# Residue edits in a nanobody designed against a reactive intermediate/imine deaminase

The target was a reactive intermediate/imine deaminase from Bacteroidota, and the sequence used may represent a single domain of it.

Target sequence: MQAQEKTEVTLPLSSSLKVGDLLFISGQIGIHPKTSQLSNSSFEEESKQVMENLKNELKKHNLTMEDLVSTTIYLKDMKQYDELNKVYSNYFMNTFPTRTCIAIQELPAKASVEISAIAHFKNNK

Starting nanobody: EVQLVESGGGLVQPGGSLRLSCAASGFSIGGGDAIGWVRRAPGKGEELVAYIITLLEETWYADSVKGRFTISADISKNTAYLQMNSLRVEDTAVYYCARFRGPYSGDNGVDYWGQGTLVTVSS

In silico complex, binder last:
Amino acid sequence: MQAQEKTEVTLPLSSSLKVGDLLFISGQIGIHPKTSQLSNSSFEEESKQVMENLKNELKKHNLTMEDLVSTTIYLKDMKQYDELNKVYSNYFMNTFPTRTCIAIQELPAKASVEISAIAHFKNNK
Amino acid sequence: EVQLVESGGGLVQPGGSLRLSCAASGFSIGGGDAIGWVRRAPGKGEELVAYIITLLEETWYADSVKGRFTISADISKNTAYLQMNSLRVEDTAVYYCARFRGPYSGDNGVDYWGQGTLVTVSS
Repeated sequence: MQAQEKTEVTLPLSSSLKVGDLLFISGQIGIHPKTSQLSNSSFEEESKQVMENLKNELKKHNLTMEDLVSTTIYLKDMKQYDELNKVYSNYFMNTFPTRTCIAIQELPAKASVEISAIAHFKNNK
Repeated sequence: EVQLVESGGGLVQPGGSLRLSCAASGFSIGGGDAIGWVRRAPGKGEELVAYIITLLEETWYADSVKGRFTISADISKNTAYLQMNSLRVEDTAVYYCARFRGPYSGDNGVDYWGQGTLVTVSS
């Protein structure tokens, strides 16, 4: 294929999928979109990158963090729960989505946190 | 500047083997972006053949090649490989190396293409 040709080949994965008025968002880990590396200089930085990645996925659909209705949080270590909450809560102003948080043995790329989510399209039909 | 340079194509008999190489520059193949192979057979569209995401230790294969092809990477050489065994006439195609914007960093589409290498499987 020549560099000037457009192609529609994609990975056989959905980063998000709209079903009715809901957007299902695949688990986000703290991989920085420019470097493609895990932003893990600290748990705080990794958590911020996860939240930014979630925010960016919503933006692709003209949604914001305020449109989230559910999050599921996977942590490597529950001792990081309070630090996660400090980062997480800064991304919401008015309402918080429903939430589940559990500890797990391992995440992709040796990540310390992963968040999946569901959002709702308001008057955006 | 991101570049992908394929090599290793050629003429081979059915049942034979070839190994394709994709030398990457301008980024590390050790990251979270997928590197893979897309093929275009004569008169056909593009088919995603295989990809690897080294950071995630993840590989994927199309059903048409599963069990016959193996994708791998050598991070120290910044090079991905496609080992093609038990080749069939229907594997005849131009094989392109591609970098995908994903799965975590974009829309899962291709942002960089190699120039392609021809594989011909013929008696």

The site consisted mostly of loops. In the starting model, the binder's framework, CDR2 and CDR3 surrounded the largely nonpolar target segment V9–L13. The binder's CDRs also reached target I29–S36, P108, A109 and the helical residue K60. Both chains are numbered sequentially, without an antibody numbering scheme.

All structures and binding effects described here were computed, and confirming them would take experiments. Each mutant was made from, and compared with, the best design up to that point, called the current lead.

## Y51→I

The CDR2 edit Y51→I came out behind the starting design in the prediction. Isoleucine still lay against target L11 and P12, as tyrosine had, but binder L56 lost contact with target A109, and binder W113 with target V9. A short, branched side chain may have seated the target segment differently from a flat ring. Tyrosine was retained.

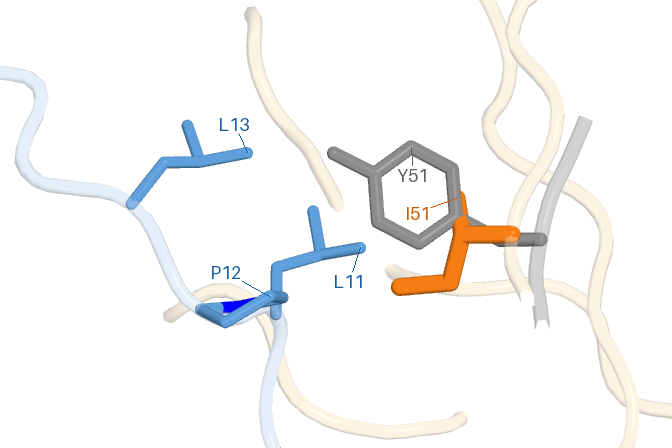
Y51→I beside target L11, P12 and L13, with the old side chain in gray, the new one in orange and target residues in blue. These views use one predicted model apiece and draw its polar contacts as dashes; the description keeps to bonds found in a majority of the models.

## Y51→M

Y51→M was predicted to impair binding. Methionine reached target L11 but no longer P12, and the contacts of binder L56 with target A109 and binder W113 with target V9 were again lost. Proline rings often stack well on aromatic faces, which a flexible methionine probably could not imitate. The starting design remained the current lead.

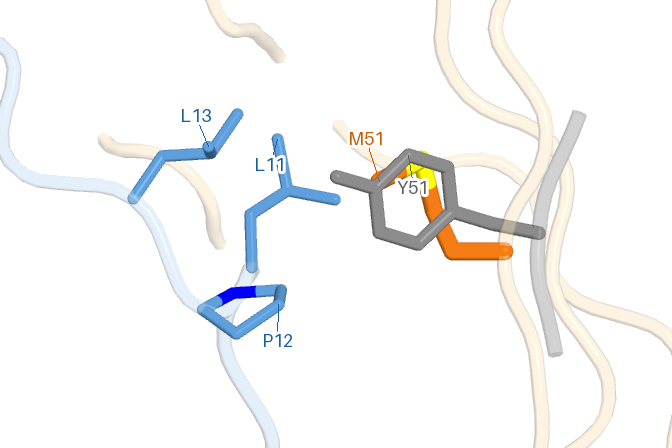
Y51→M shown with target L11, P12 and L13.

## V110→A

In CDR3, V110→A was predicted to be tolerated, with little change either way. Valine had only grazed target V9, and alanine was similarly marginal beside target T7 and V9, suggesting that there was little packing to lose. Binder R101 gained a hydrogen bond to the backbone of target P33, while binder L48 left target P12 and binder S105 left target P33. The edit was not adopted.

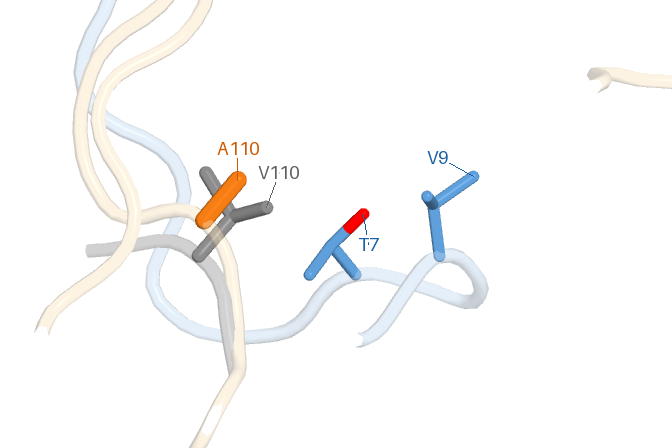
V110→A next to target T7 and V9.

## F100→V

The CDR3 edit F100→V was expected to hurt binding and was discarded. Phenylalanine had spanned target V9, T10 and L11, whereas the shorter valine reached only T10 and L11. Binder E46 also lost target V9, and binder L48 and W60 lost target P12. New hydrogen bonds from binder R101 and N108 to the target backbone apparently did not offset the thinner packing.

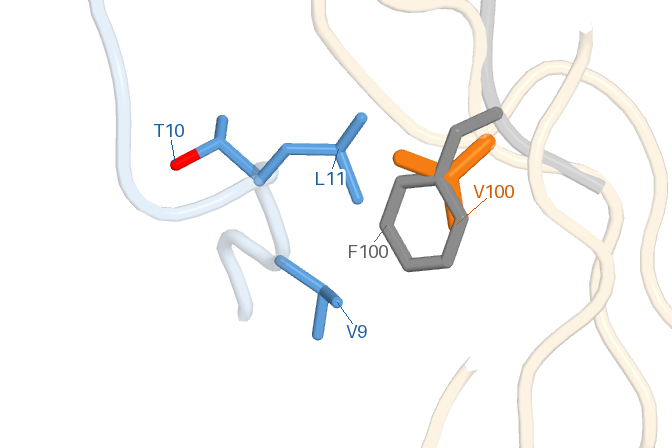
F100→V alongside target V9, T10 and L11.

## Y51→W

Y51→W was predicted to be severely damaging. Tyrosine had fitted against target L11 and P12, but the mutant could not be placed reliably on the target, so no new contacts could be assigned. The larger indole may have exceeded the space available beside this segment. The current lead was unchanged.

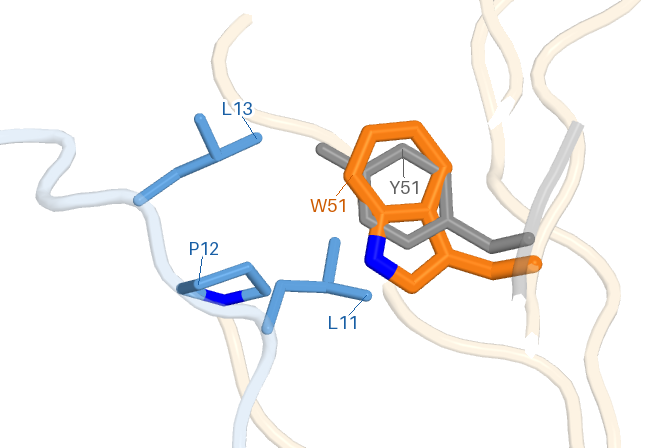
Position of Y51→W relative to target L11, P12 and L13.

## P103→W

The mutant carrying P103→W in CDR3 came out behind in the prediction and was set aside. Proline had nestled against target L11 and L13, while tryptophan, despite its size, merely brushed target Q28. Binder G106 lost its backbone hydrogen bond to target K60, and binder S105 and L56 parted from target P33 and A109, respectively. The compact proline plausibly both fitted the leucines and held the loop in shape.

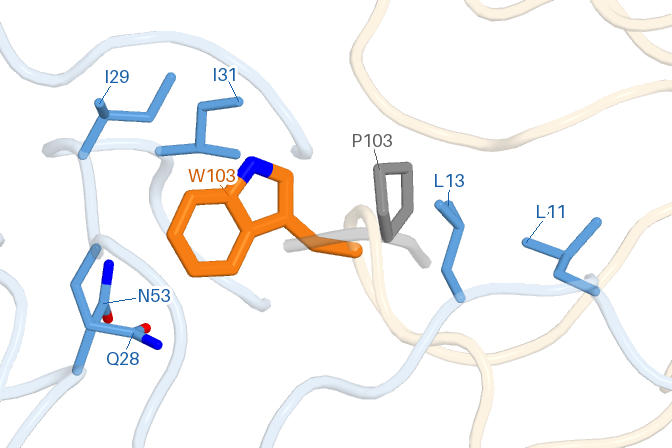
P103→W among target L11, L13, Q28, I29, I31 and N53.

## G102→Y

G102→Y, also in CDR3, was predicted to improve binding. Glycine had scarcely met target L11, whereas tyrosine rested on target I31, probably covering nonpolar surface that glycine could not reach. Binder R101 gained a hydrogen bond to the backbone of target P33, binder Y104 gained contact with target L13, and binder L48 shifted from target P12 to L11. Binder A34 gave up target L11, and binder L55 gave up target I31. This mutant became the current lead.

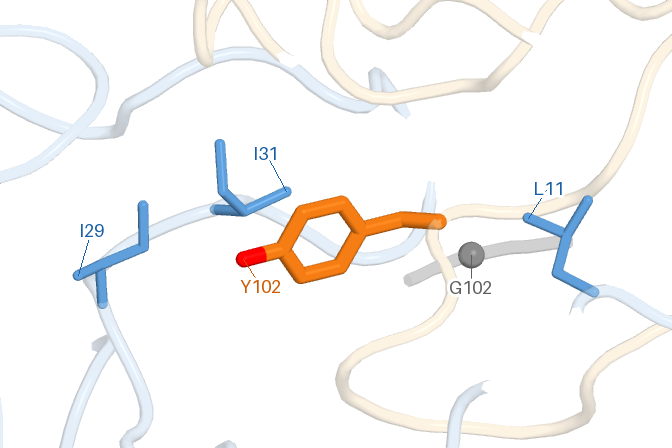
G102→Y shown with target L11, I29 and I31.

## G109→S

The CDR3 edit G109→S came out about level with the current lead in the prediction. Both residues made only glancing contact with target V9 and T10, so the added hydroxyl seemed to find no useful partner. Binder W113 picked up target K6, while binder G106 lost a backbone hydrogen bond to target E57. Glycine was kept.

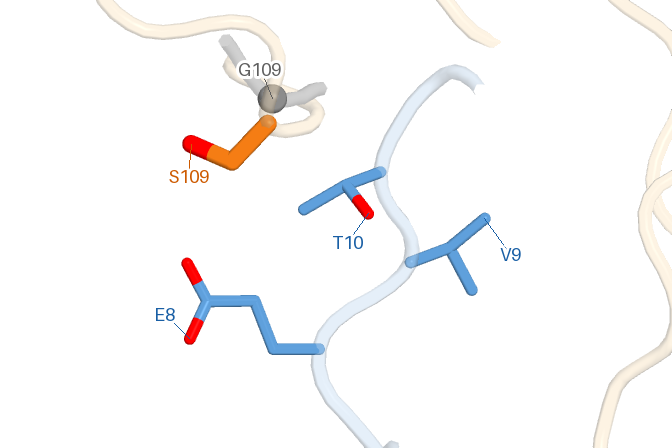
G109→S near target E8, V9 and T10.

## N108→M

N108→M in CDR3 was expected to hurt binding greatly and was rejected. Asparagine had lain against target T10 and L11 and hydrogen-bonded to the backbone of target L11 and L13. Methionine contacted target L11, L13 and S14 and made a main-chain hydrogen bond with L11, but its side chain could not replace the amide's bonds. Binder Y104 also lost its hold on target L13 and Q28. Although flanked by leucines, this position appeared to need a polar partner for the target backbone.

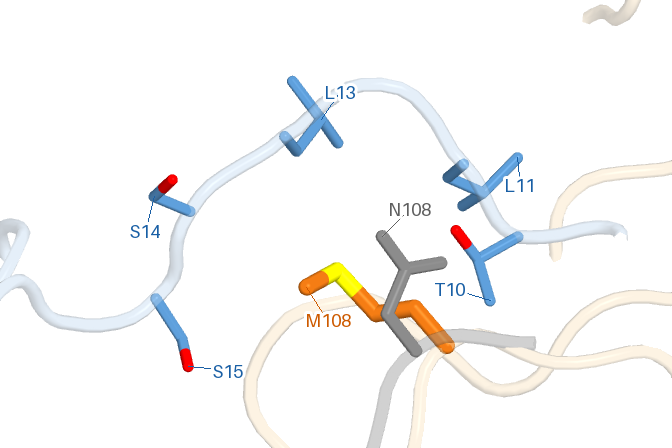
N108→M beside target T10, L11, L13, S14 and S15.

## Y104→Q

With Y104→Q in CDR3, the design came out far behind in the prediction. Tyrosine had leaned on target L13 while its backbone hydrogen-bonded to target Q28, and glutamine simply lay against Q28. Binder P103 lost target L11, binder W113 lost target V9, and binder G106 lost its bond to target E57, although some other contacts returned. The ring may therefore have helped position the surrounding loop. Tyrosine stayed.

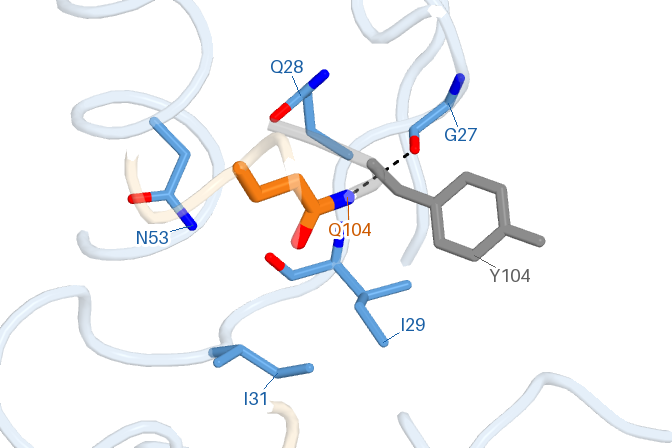
Y104→Q near target G27, Q28, I29, I31 and N53, with the old binder laid onto the new pose.

## G32→R

The CDR1 edit G32→R was predicted to impair binding severely and was not kept. Glycine had formed a backbone-to-backbone hydrogen bond with target S36. No dependable arrangement of the complex emerged for the mutant, leaving the cause uncertain. Such a close approach of main chains may have left no room for arginine, or required a conformation that favors glycine.

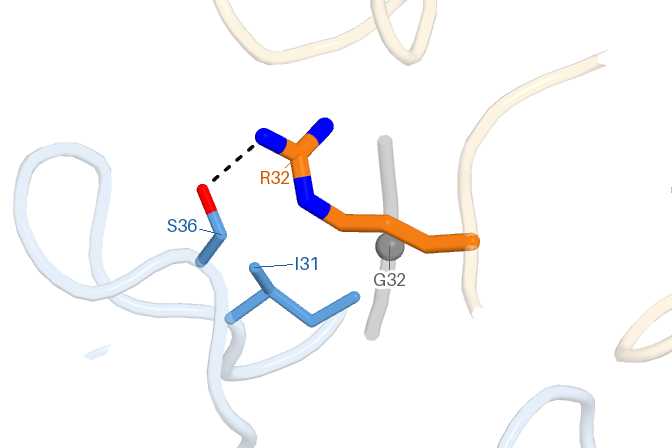
Position of G32→R relative to target I31 and S36.

## V110→W

V110→W was predicted to be advantageous. Where valine had hardly reached target V9, tryptophan hydrogen-bonded to the V9 backbone and lay against target L11. Indole combines a broad nonpolar face with an NH donor, which plausibly suited a segment offering both aliphatic side chains and accessible backbone. Binder W113 gained target T7, while binder E46 and F100 released target V9 and binder L56 loosened from target P108. The mutant, carrying G102→Y/V110→W, became the current lead.

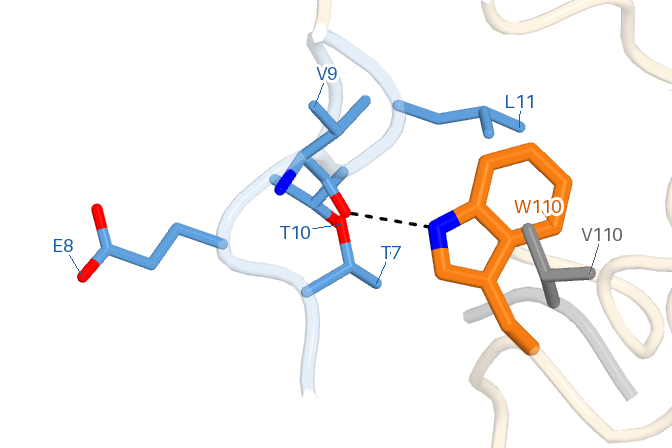
V110→W along target T7, E8, V9, T10 and L11.

## Y102→N

The prediction placed Y102→N far behind the current lead. Asparagine exchanged tyrosine's packing against target I31 for hydrogen bonds to target S36 and the backbone of target P33. Binder L55 regained target I31, but this did not rescue the mutant. Covering I31 from this position was probably worth more than polar bonds that had to compete with water. Tyrosine was retained.

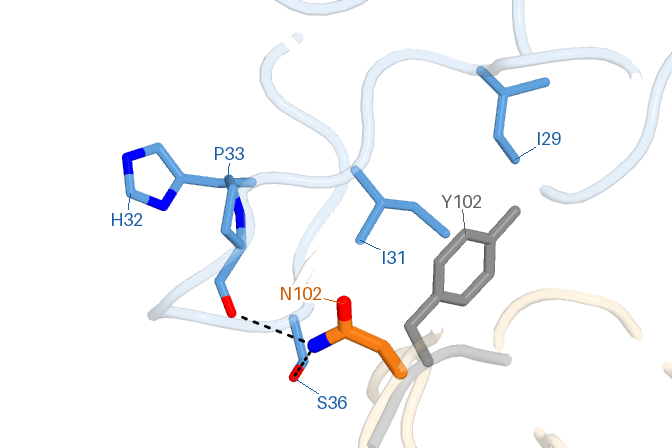
Y102→N among target I29, I31, H32, P33 and S36.

## Y51→F

Y51→F was predicted to be tolerated, with no clear gain or loss. Phenylalanine preserved the packing against target L11 and P12 and also reached target L13. Taken with the isoleucine, methionine and tryptophan mutants, this suggested that the position needed a single aromatic ring and that the hydroxyl was dispensable. The current lead kept its tyrosine.

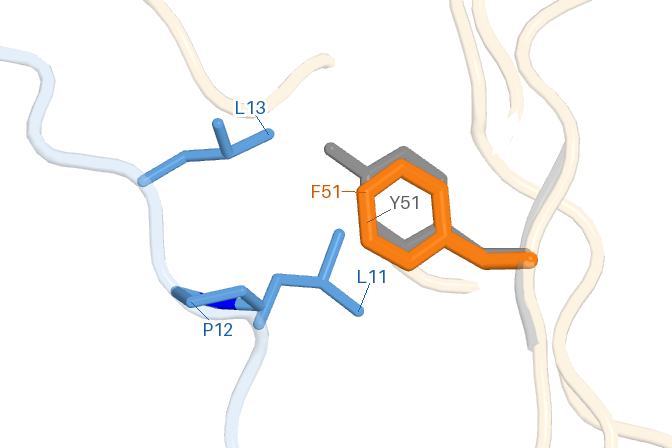
Y51→F beside target L11, P12 and L13.

## L56→K

In CDR2, L56→K was predicted to be highly damaging and was dropped. Leucine had only skimmed target I29, P108 and A109, yet the mutant yielded no trustworthy model of the complex. Those light contacts did not explain so large an effect. One possibility was that a charged side chain was poorly accommodated beside this nonpolar patch.

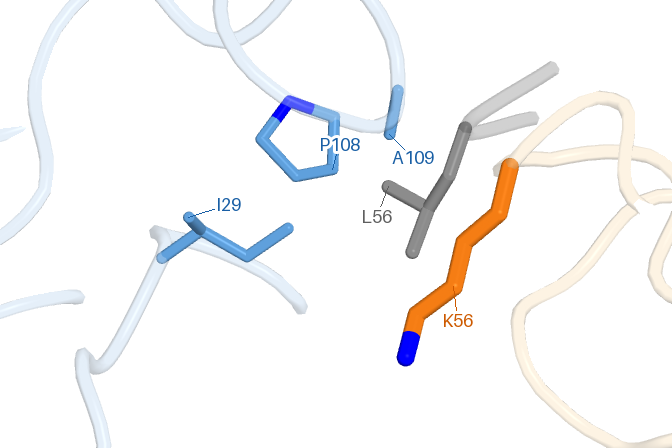
Position of L56→K relative to target I29, P108 and A109.

## W110→T

W110→T was expected to hurt binding. Threonine settled against target T7 but reproduced neither tryptophan's hydrogen bond to the backbone of target V9 nor its contact with target L11, presumably because it was too short. Binder F100 gained packing against target V9 and T10, while binder R101 lost its hydrogen bonds to the backbone of target P33 and K34. Tryptophan was kept.

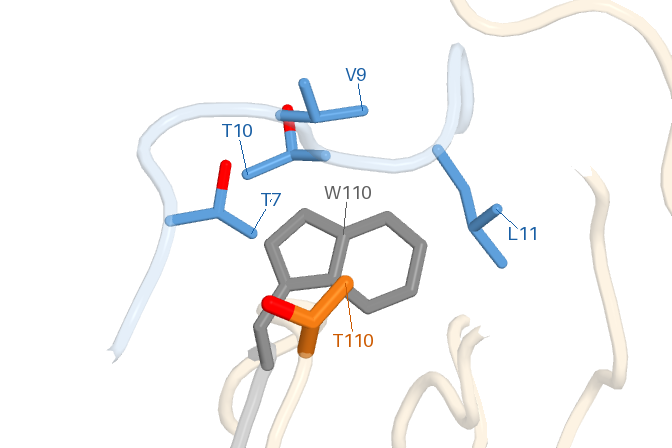
W110→T shown with target T7, V9, T10 and L11.

## The final design, G102→Y/V110→W

The best design overall carried G102→Y/V110→W and came out far ahead of the starting nanobody in the prediction, with a confidently modelled interface.

Final sequence: EVQLVESGGGLVQPGGSLRLSCAASGFSIGGGDAIGWVRRAPGKGEELVAYIITLLEETWYADSVKGRFTISADISKNTAYLQMNSLRVEDTAVYYCARFRYPYSGDNGWDYWGQGTLVTVSS

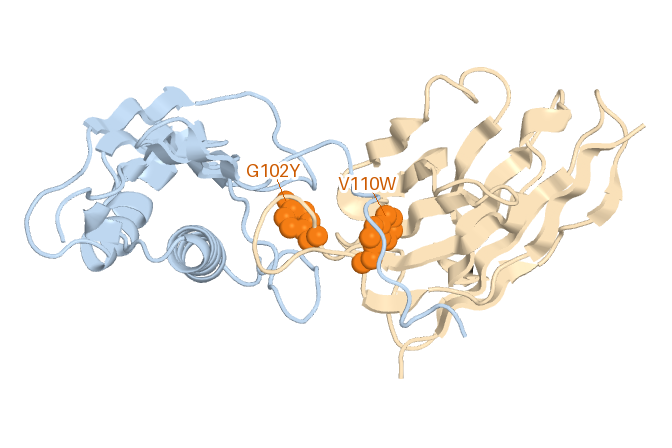
The whole final complex, with the target in pale blue, the binder in pale orange and the side chains introduced by G102→Y/V110→W as orange spheres.

The predictions favored a binder that covered the target's nonpolar loops with well-fitted rings while hydrogen-bonding to their backbone. On the binder, this meant tyrosine or phenylalanine at 51 against target L11 and P12, tyrosine at 102 on target I31, and tryptophan at 110 beside target V9 and L11. Binder F100, P103 and Y104 completed the packing around target L11 and L13. Glycine at binder 32, leucine at 56 and asparagine at 108 were each strongly preferred to the single alternative tried, although the latter two were not prominent contacts in the final model. Binder position 109 accepted glycine or serine.

The predictions disfavored aliphatic or oversized side chains at binder 51, tryptophan at 103, long cationic residues at 32 and 56, and small residues in place of the rings at 100 and 110. They also weighed against exchanging the tyrosines at 102 and 104 for polar amides, or the amide at 108 for methionine. New hydrogen bonds or extra packing were not in themselves enough, and the favored edits placed large aromatic side chains where small residues had made little contact.